# Mutations in an antibody Fv against Baseplate protein X

The starting design was an antibody Fv, with heavy (HC) and light (LC) chains, modelled against the N-terminal strand of Baseplate protein X and the surrounding surface.

Starting design: VH: QVQLVESGGGVVRPGRSLRLSCAASGFTISDNFMNWVRQAPGKGLEWVAYISSGQSFIYYRDSVKGRFTISRDDSKNTLYLQMNSLRTEDTAVYYCARGELVPLKDGIYDLKMDVWGLGTTVTVSS VL: DIVMTQSPLSLSVTPGEPASISCRSSQSLLDFEGNNRLDWYLQKPGHSPQLLIYLASNRFSGVPDRFSGSGSGTEYTLKISRVEAEDVGVYYCMQTDQFPLTFGQGTKLEIK

Target: MTIYISKEGDQIDDIAYRYYNGMPGAYEAVLKANRGLSSRPHPLEAGVEIQLPPLEPPAETQEINLWD

Co-folded model of the target and the binder:
């Protein structure tokens, strides 16, 4: 479990986007791993402990072949 | 000198309760993540519970959820493990361990258990 | 839960010879920043565990340089370049990637 310590003015969605390189579902995964985080005042104060859970990349969606 | 000392172990019958204490010296427990790890006789290490520095995150292994409660009292610089409904399978040496934050980059940290106590023995038998 | 599997479970080594201990995880311990979330511990006979290696390859303070860690993803190795009598004990790998934290079964190192 990766630990992030917030800086003054951080927003959870920005943290998740940056750490997970924009992976879909990252924000929801962070909220699930951090009970009560969504209830905190936003933007965050400095020093908030945020656990960044491991994510598996989403299963690759098979491309639809438009030529068939 | 950084030290952790556990106490409160003993011999009890199944279904009884014990409260373990872990007194810290040489550092402030409130600035650290803390763990309980146990070791059954002749067996390997087994992580039991974790509490974050702000007490916002508490995790338990599944076999102790609902029976054990990890807590700390920062004014006494002491970590606790309340163990209720004890079972023979809970027989072990219980260690407390300091989880030190390892800075990586851009507010990212890792956790390592760098200081361990001496252990306290819990025996649950009829 | 991430299952950690060590091999061998027991190792008998002549003093001055190298030793190697493997640890395999049931899923990758590599995070998005490229860190391998695996630690190594030594428990000497009659003692509590002590940290040797963190993040797969970093020696903890005071650990001799004959100890080294390597690996990535699901496969990790602890090496001792020249085993000494004081290295006797049980070696554990532990993943720090997700809760519950899990240890390998341990590898007992003995001197021949």
């Amino acid at each position: 479990m990766t630990i992030y310590i917030s800086k003054e003015g951080d927003q959870i969605d920005d943290i998740a986007y940056r750490y997970y390189n924009g992976m879909p579902g990252a924000y929801e995964a962070v909220l699930k791993a951090n009970r009560g985080l969504s209830s905190r005042p936003h933007p965050l104060e400095a020093g908030v402990e945020i656990q960044l859970p491991p994510l598996e990349p989403p299963a690759e969606t098979q491309e639809i072949n438009l030529w068939d | 000198q950084v030290q952790l000392v556990e106490s409160g172990g003993g011999v009890v019958r199944p279904g009884r309760s014990l409260r373990l204490s872990c007194a810290a010296s040489g550092f402030t427990i409130s600035d650290n993540f803390m763990n309980w790890v146990r070791q059954a006789p002749g067996k390997g290490l087994e992580w039991v519970a974790y509490i974050s520095s702000g007490q916002s995150f508490i995790y338990y292994r599944d076999s102790v959820k609902g029976r054990f409660t990890i807590s700390r009292d920062d004014s006494k610089n002491t970590l606790y493990l309340q163990m209720n409904s004890l079972r023979t399978e809970d027989t072990a040496v219980y260690y407390c361990a300091r989880g030190e934050l390892v800075p990586l980059k851009d507010g990212i940290y890792d956790l390592k258990m760098d200081v361990w106590g001496l252990g306290t023995t819990v025996t649950v038998s009829s | 839960d991430i299952v950690m599997t060590q091999s061998p479970l027991s190792l008998s080594v002549t003093p001055g010879e190298p030793a190697s201990i493997s640890c395999r995880s049931s899923q990758s311990l590599l995070d998005f920043e490229g860190n391998n979330r695996l630690d190594w511990y030594l428990q000497k006979p009659g003692h509590s565990p002590q940290l040797l290696i963190y993040l797969a390859s970093n020696r903890f303070s005071g650990v001799p340089d004959r100890f080294s860690g390597s690996g990535s993803g699901t496969e990790y190795t602890l090496k001792i370049s020249r085993v000494e009598a004081e290295d006797v004990g049980v070696y554990y790998c532990m993943q720090t990637d997700q809760f519950p934290l899990t240890f390998g079964q341990g590898t007992k190192l003995e001197i021949k």

HC CDR-H3 paired with the target backbone at Ile3 and Ile5, CDR-H2 hydrogen-bonded to Glu49 and Gln51, and the LC covered Met1, Thr2 and the helix around Tyr19. Binder residues are marked HC or LC, unmarked residues are the target's, and numbering is sequential along each chain.

All structures and binding changes came from a model's assessment of each interface, not from experiment. Each mutant was built on and compared with the baseline, the best design so far.

## LC arginine 37 to asparagine

In CDR-L1, LC Arg37 lay against Thr2 and hydrogen-bonded to it. Asparagine was computed to be neutral. It only grazed Met1, but new bonds from LC Asp31 to Thr2 and HC Asp106 to Lys7 may have compensated.

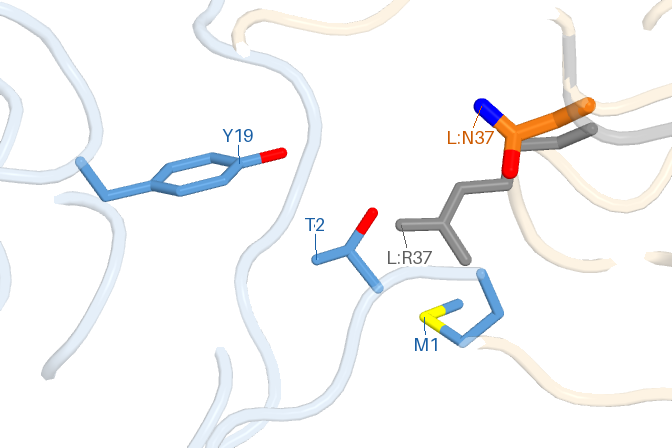
LC arginine 37 (gray) to asparagine (orange), with target Met1, Thr2 and Tyr19 in blue. Here and below, any dashes link polar atoms that lie close in one sampled model; a bond that most other predictions lack is treated as absent in the text.

## HC glycine 107 to leucine

HC Gly107 in CDR-H3 shared a backbone hydrogen bond with Ile5. The mutation left the prediction essentially unchanged. Leucine kept that bond and leaned on Tyr4 and Lys7, suggesting room for a side chain but little reward.

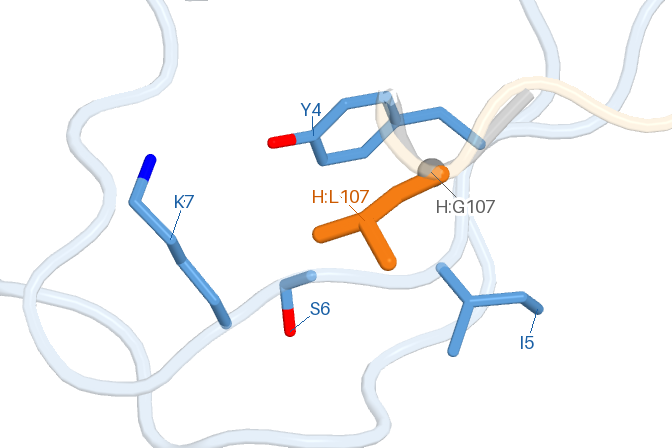
HC glycine 107 to leucine, with Tyr4, Ile5 and Lys7.

## LC aspartate 31 to histidine

LC Asp31 in CDR-L1 brushed Thr2 and Tyr19. The calculation had no clear preference. Histidine rested against Thr2 and hydrogen-bonded to it, contacts that apparently added little.

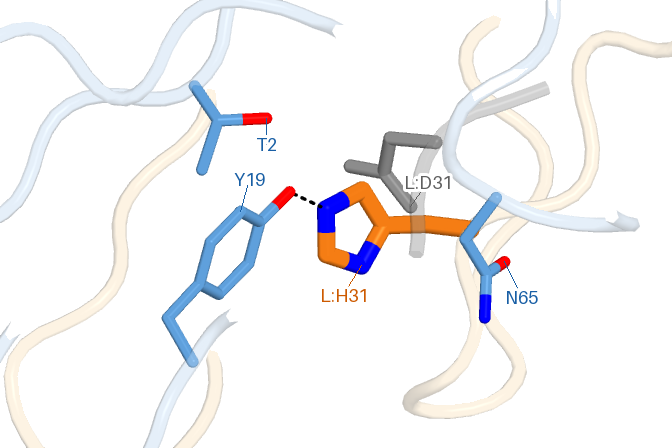
LC aspartate 31 to histidine, with Thr2 and Tyr19.

## LC arginine 37 to glutamate

This mutation reversed the charge of LC Arg37, a hydrogen-bond partner of Thr2. The predicted effect was positive, and the mutant became the baseline. Glutamate bonded to both Thr2 and the Met1 backbone, and an acid plausibly suits the positive amino terminus. LC Phe32 also reached Pro57. HC Asp106 formed a salt bridge with Lys7, though it had done so in the neutral asparagine mutant too.

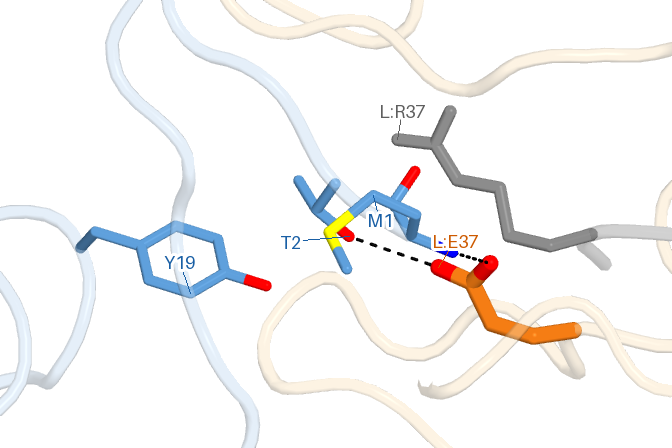
LC arginine 37 to glutamate, with Met1 and Thr2.

## HC serine 53 to aspartate and HC glycine 107 to leucine

HC Ser53 in CDR-H2 hydrogen-bonded to Glu49, and HC Gly107 to the Ile5 backbone. The pair of mutations was disfavored by the calculation. No reliable placement emerged. Since leucine alone had been tolerated earlier, repulsion between aspartate and Glu49 was the likelier cause.

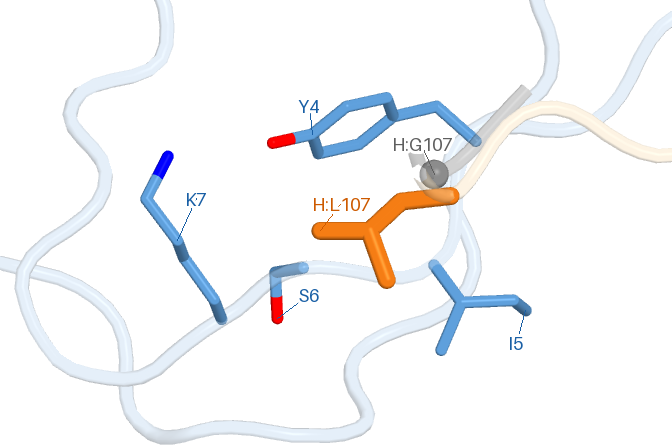
HC glycine 107 to leucine, with Tyr4, Ile5 and Lys7.

## HC glycine 107 to valine and HC tyrosine 109 to valine

HC Gly107 and HC Tyr109 paired with the backbone of Ile5 and Ile3, respectively, and the tyrosine also lay against Ile5. A large predicted loss followed, with the binding geometry uncertain. Branched valines may have distorted the pairing or left Ile5 uncovered, but neither mutation was tested alone.

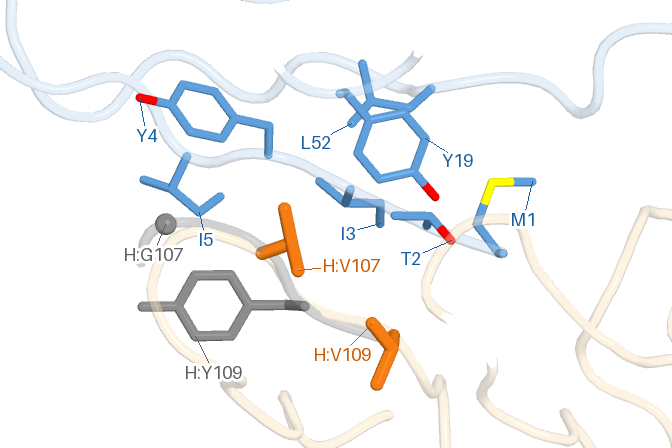
HC glycine 107 and HC tyrosine 109 to valine, with Ile3, Tyr4 and Ile5.

## HC phenylalanine 57 to tyrosine

HC Phe57 in CDR-H2 contacted Asn34, Glu49 and Gln51. Adding a hydroxyl had no clear predicted effect. Tyrosine retained only Asn34, and LC Phe32 left Pro57, losses perhaps offset by new bonds from HC Asp110 and HC Leu111 to the Met1 backbone.

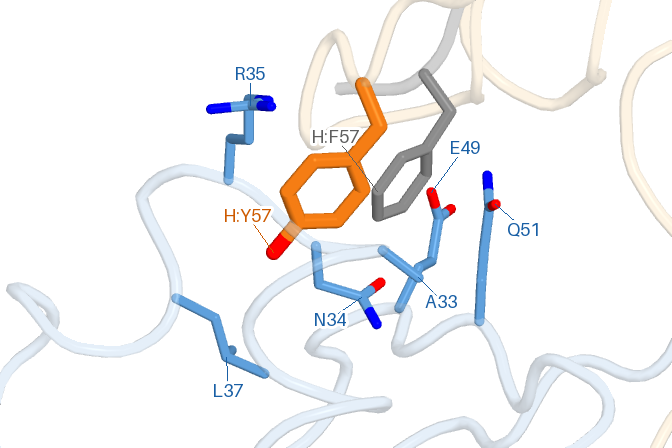
HC phenylalanine 57 to tyrosine, with Asn34, Glu49 and Gln51.

## HC glycine 54 to lysine

HC Gly54 in CDR-H2 bonded to Glu49 through its backbone. Lysine was favored by the calculation and carried forward. It kept that bond, lay along Glu49 and hydrogen-bonded to the Gly47 backbone. HC Ser53 and HC Ser56 gained bonds to Glu49, while LC Phe32 lost Pro57. A long, positive side chain probably complemented this acidic site.

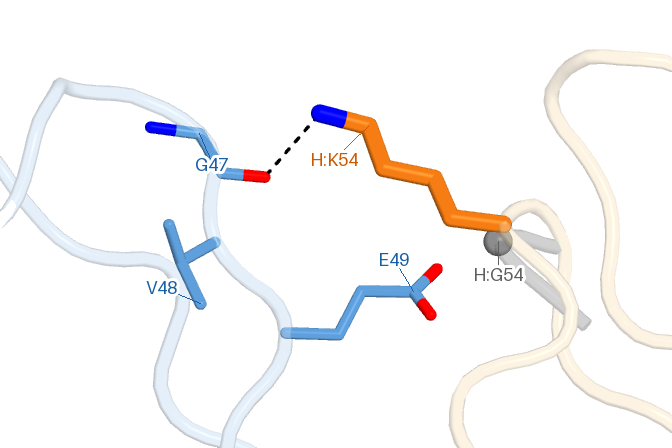
HC glycine 54 to lysine, with Gly47 and Glu49.

## HC serine 53 to tyrosine

HC Ser53 held Glu49 through both backbone and side chain. Tyrosine was computed to be unfavorable. It reached Ile5 and the Gly47 backbone, but HC positions 53, 54 and 56 all lost their bonds to Glu49. The ring was probably too bulky for this network.

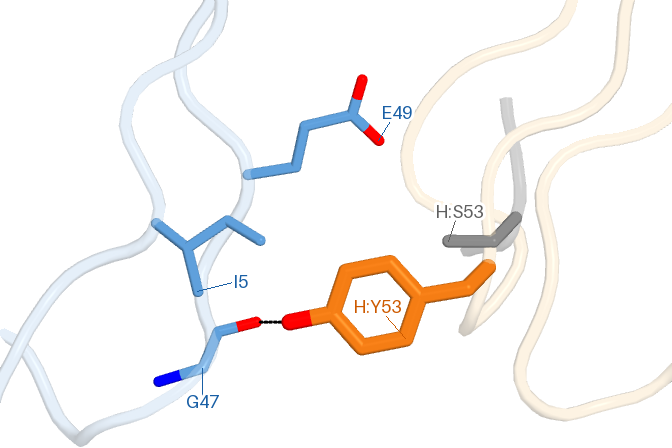
HC serine 53 to tyrosine, with Ile5, Gly47 and Glu49.

## HC serine 52 to arginine

Neighboring HC Ser52 also hydrogen-bonded to Glu49. The predicted effect of arginine was negative. It bonded to Asn34 and the Glu49 backbone, but despite new contacts elsewhere, HC Ser53, HC Ser56 and HC Phe57 lost interactions with Glu49. Fit seemed to matter more here than complementary charge.

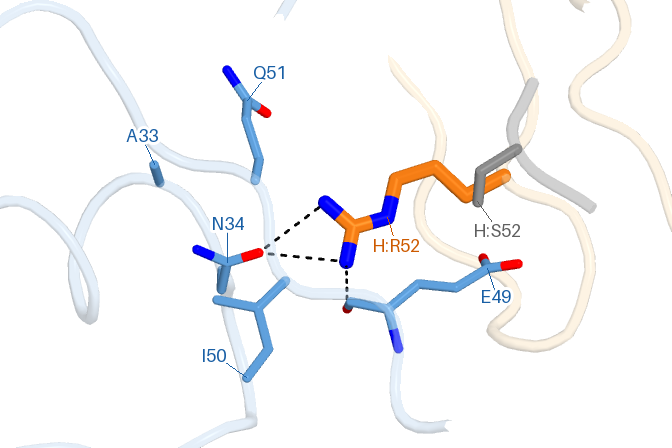
HC serine 52 to arginine, with Asn34 and Glu49.

## HC leucine 101 to aspartate and LC threonine 96 to valine

HC Leu101 in CDR-H3 skimmed Ile3, and LC Thr96 in CDR-L3 shared a backbone bond with Met1. The calculation strongly disfavored this mutant and could not place it reliably. A charge near hydrophobic Ile3 or a disturbed CDR-L3 could have been responsible; the two were not separated.

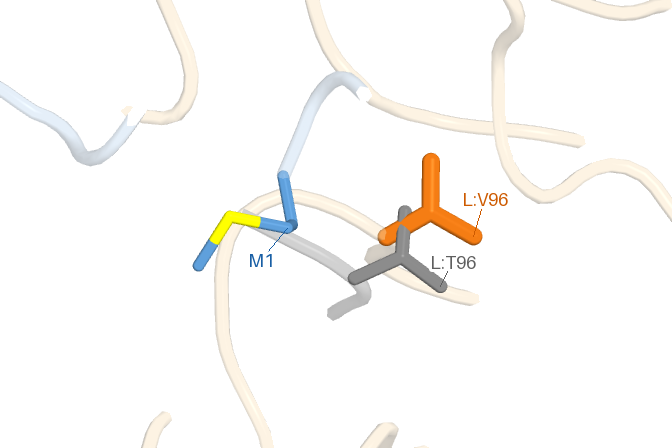
LC threonine 96 to valine, with Met1.

## LC aspartate 97 to threonine

LC Asp97 in CDR-L3 made only glancing contact with Met1 and Pro54. Neither gain nor loss was predicted. Threonine stayed equally peripheral, suggesting that the charge was dispensable.

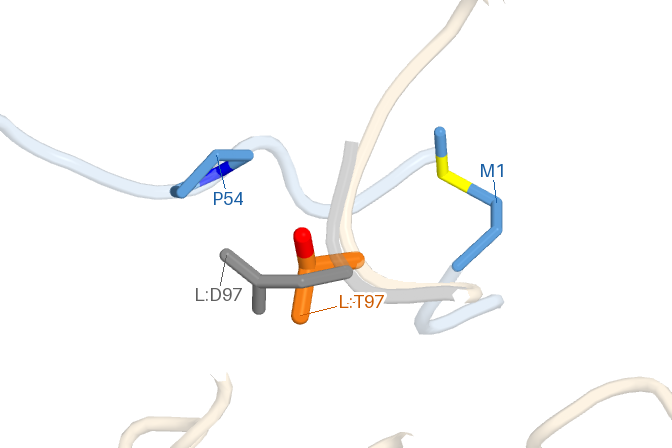
LC aspartate 97 to threonine, with Met1 and Pro54.

## LC aspartate 97 to tryptophan

The same aspartate, near Met1 and Pro54, was exchanged for a large aromatic residue. The result was computed to be neutral. Tryptophan settled against Pro54, probably too near the edge of the interface to matter.

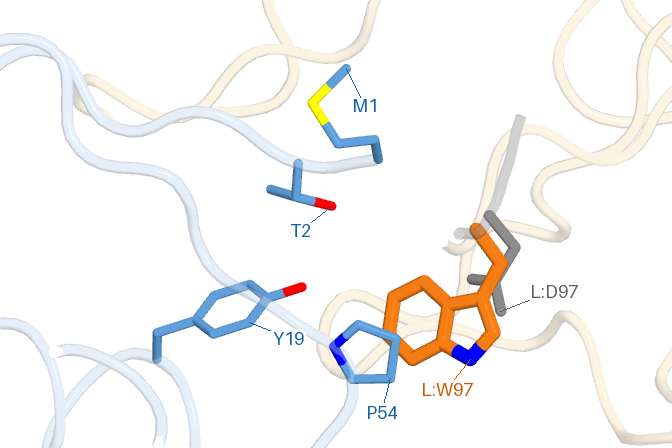
LC aspartate 97 to tryptophan, with Met1 and Pro54.

## HC aspartate 110 to glutamate

HC Asp110 in CDR-H3 hydrogen-bonded to Thr2. Lengthening it left the prediction about level. Glutamate kept the bond and added some packing, so either acid appeared adequate.

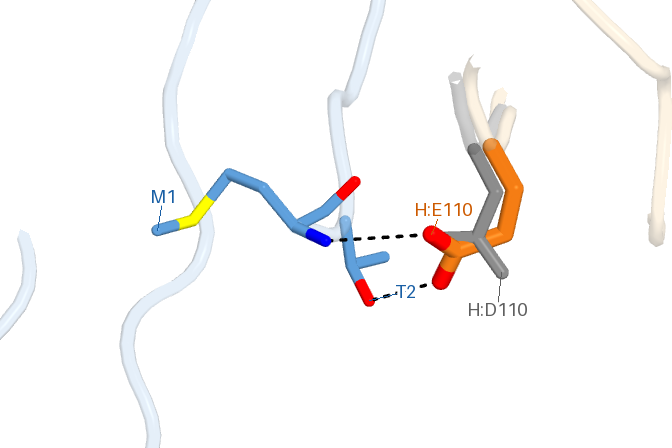
HC aspartate 110 to glutamate, with Met1 and Thr2.

## HC aspartate 106 to tryptophan

HC Asp106 in CDR-H3 formed the salt bridge with Lys7. The predicted effect of tryptophan was negligible. Its ring met Tyr4, Arg18 and Tyr19 and its backbone bonded to Lys7, perhaps balancing the lost charge pair.

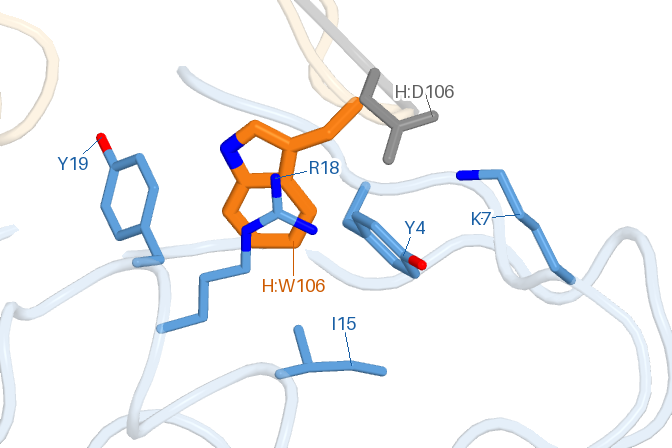
HC aspartate 106 to tryptophan, with Tyr4, Lys7, Arg18 and Tyr19.

## HC isoleucine 108 to phenylalanine

HC Ile108 in CDR-H3 sat against Tyr4 and Tyr19. Phenylalanine brought a predicted gain and entered the baseline. It kept both tyrosine contacts and extended to Thr2, Ile15 and Leu52, probably filling a largely hydrophobic hollow between strand and helix more completely.

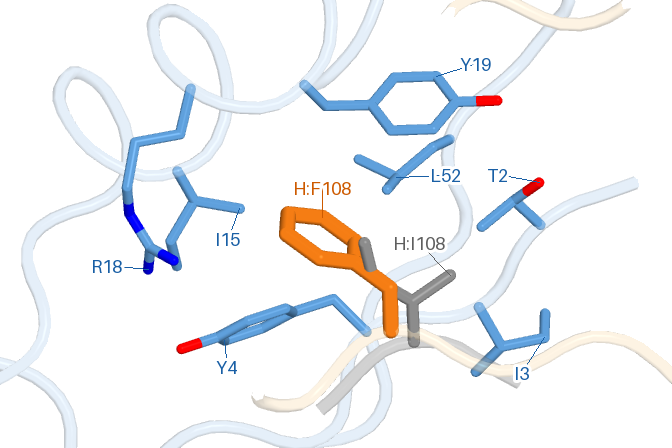
HC isoleucine 108 to phenylalanine, with Thr2, Tyr4, Ile15, Tyr19 and Leu52.

## HC phenylalanine 57 to isoleucine and HC lysine 105 to arginine

In this baseline HC Phe57 contacted Ile3, Glu49, Ile50 and Gln51, while HC Lys105 in CDR-H3 grazed Arg18. The double mutant was computed to be favorable and was retained. Isoleucine kept Glu49 and Gln51, and arginine bonded to the Arg18 backbone, although near that residue's like charge. HC Phe33 and the HC Ser53 side chain lost contact with Glu49. These mixed changes did not clearly explain the gain, and neither mutation could be credited alone.

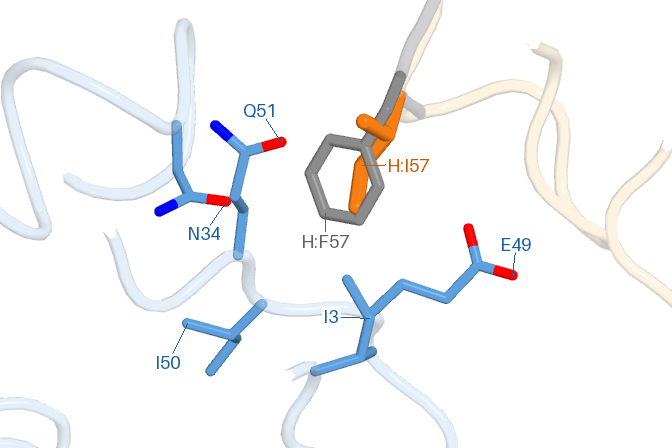
HC phenylalanine 57 to isoleucine, with Ile3, Glu49 and Gln51.

## The final design and the target's preferences

The best design combined LC arginine 37 to glutamate with HC glycine 54 to lysine, HC phenylalanine 57 to isoleucine, HC lysine 105 to arginine and HC isoleucine 108 to phenylalanine. Its predicted gain over the start was large, and its interface was confidently modelled.

Final design: VH: QVQLVESGGGVVRPGRSLRLSCAASGFTISDNFMNWVRQAPGKGLEWVAYISSKQSIIYYRDSVKGRFTISRDDSKNTLYLQMNSLRTEDTAVYYCARGELVPLRDGFYDLKMDVWGLGTTVTVSS VL: DIVMTQSPLSLSVTPGEPASISCRSSQSLLDFEGNNELDWYLQKPGHSPQLLIYLASNRFSGVPDRFSGSGSGTEYTLKISRVEAEDVGVYYCMQTDQFPLTFGQGTKLEIK

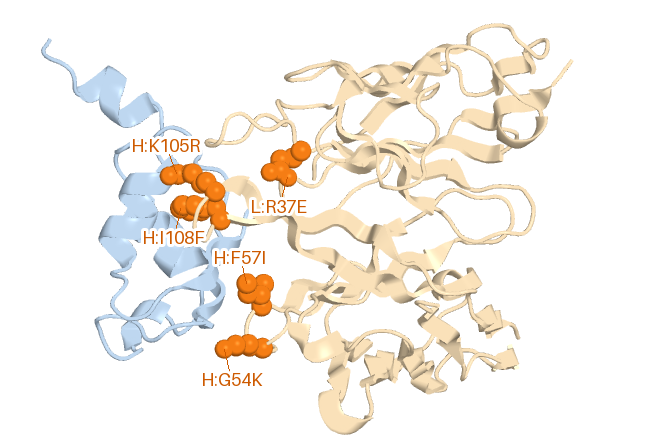
The final complex, with the target pale blue, the binder pale orange and mutated side chains as orange spheres.

The predictions favored a binder that paired HC positions 107 and 109 with the target's N-terminal strand and set an aromatic ring at HC 108 against Tyr4, Tyr19 and Leu52. They preferred an acid at LC 37, beside Met1 and Thr2. Around Glu49, they favored small hydrogen-bonding serines at HC 52 and 53 and a lysine at HC 54. HC Ile57 and HC Arg105 were supported only as a pair. LC Phe32 covered the patch around Tyr19 and Tyr20 but was never varied.

The calculations argued against bulk at HC 52 or 53, and probably against an acid beside Glu49. The largest predicted losses came from paired valines at HC 107 and 109, and from HC Asp101 combined with LC Val96. Extra contacts at LC 31, LC 97, HC 106, HC 107 or HC 110 brought no predicted advantage.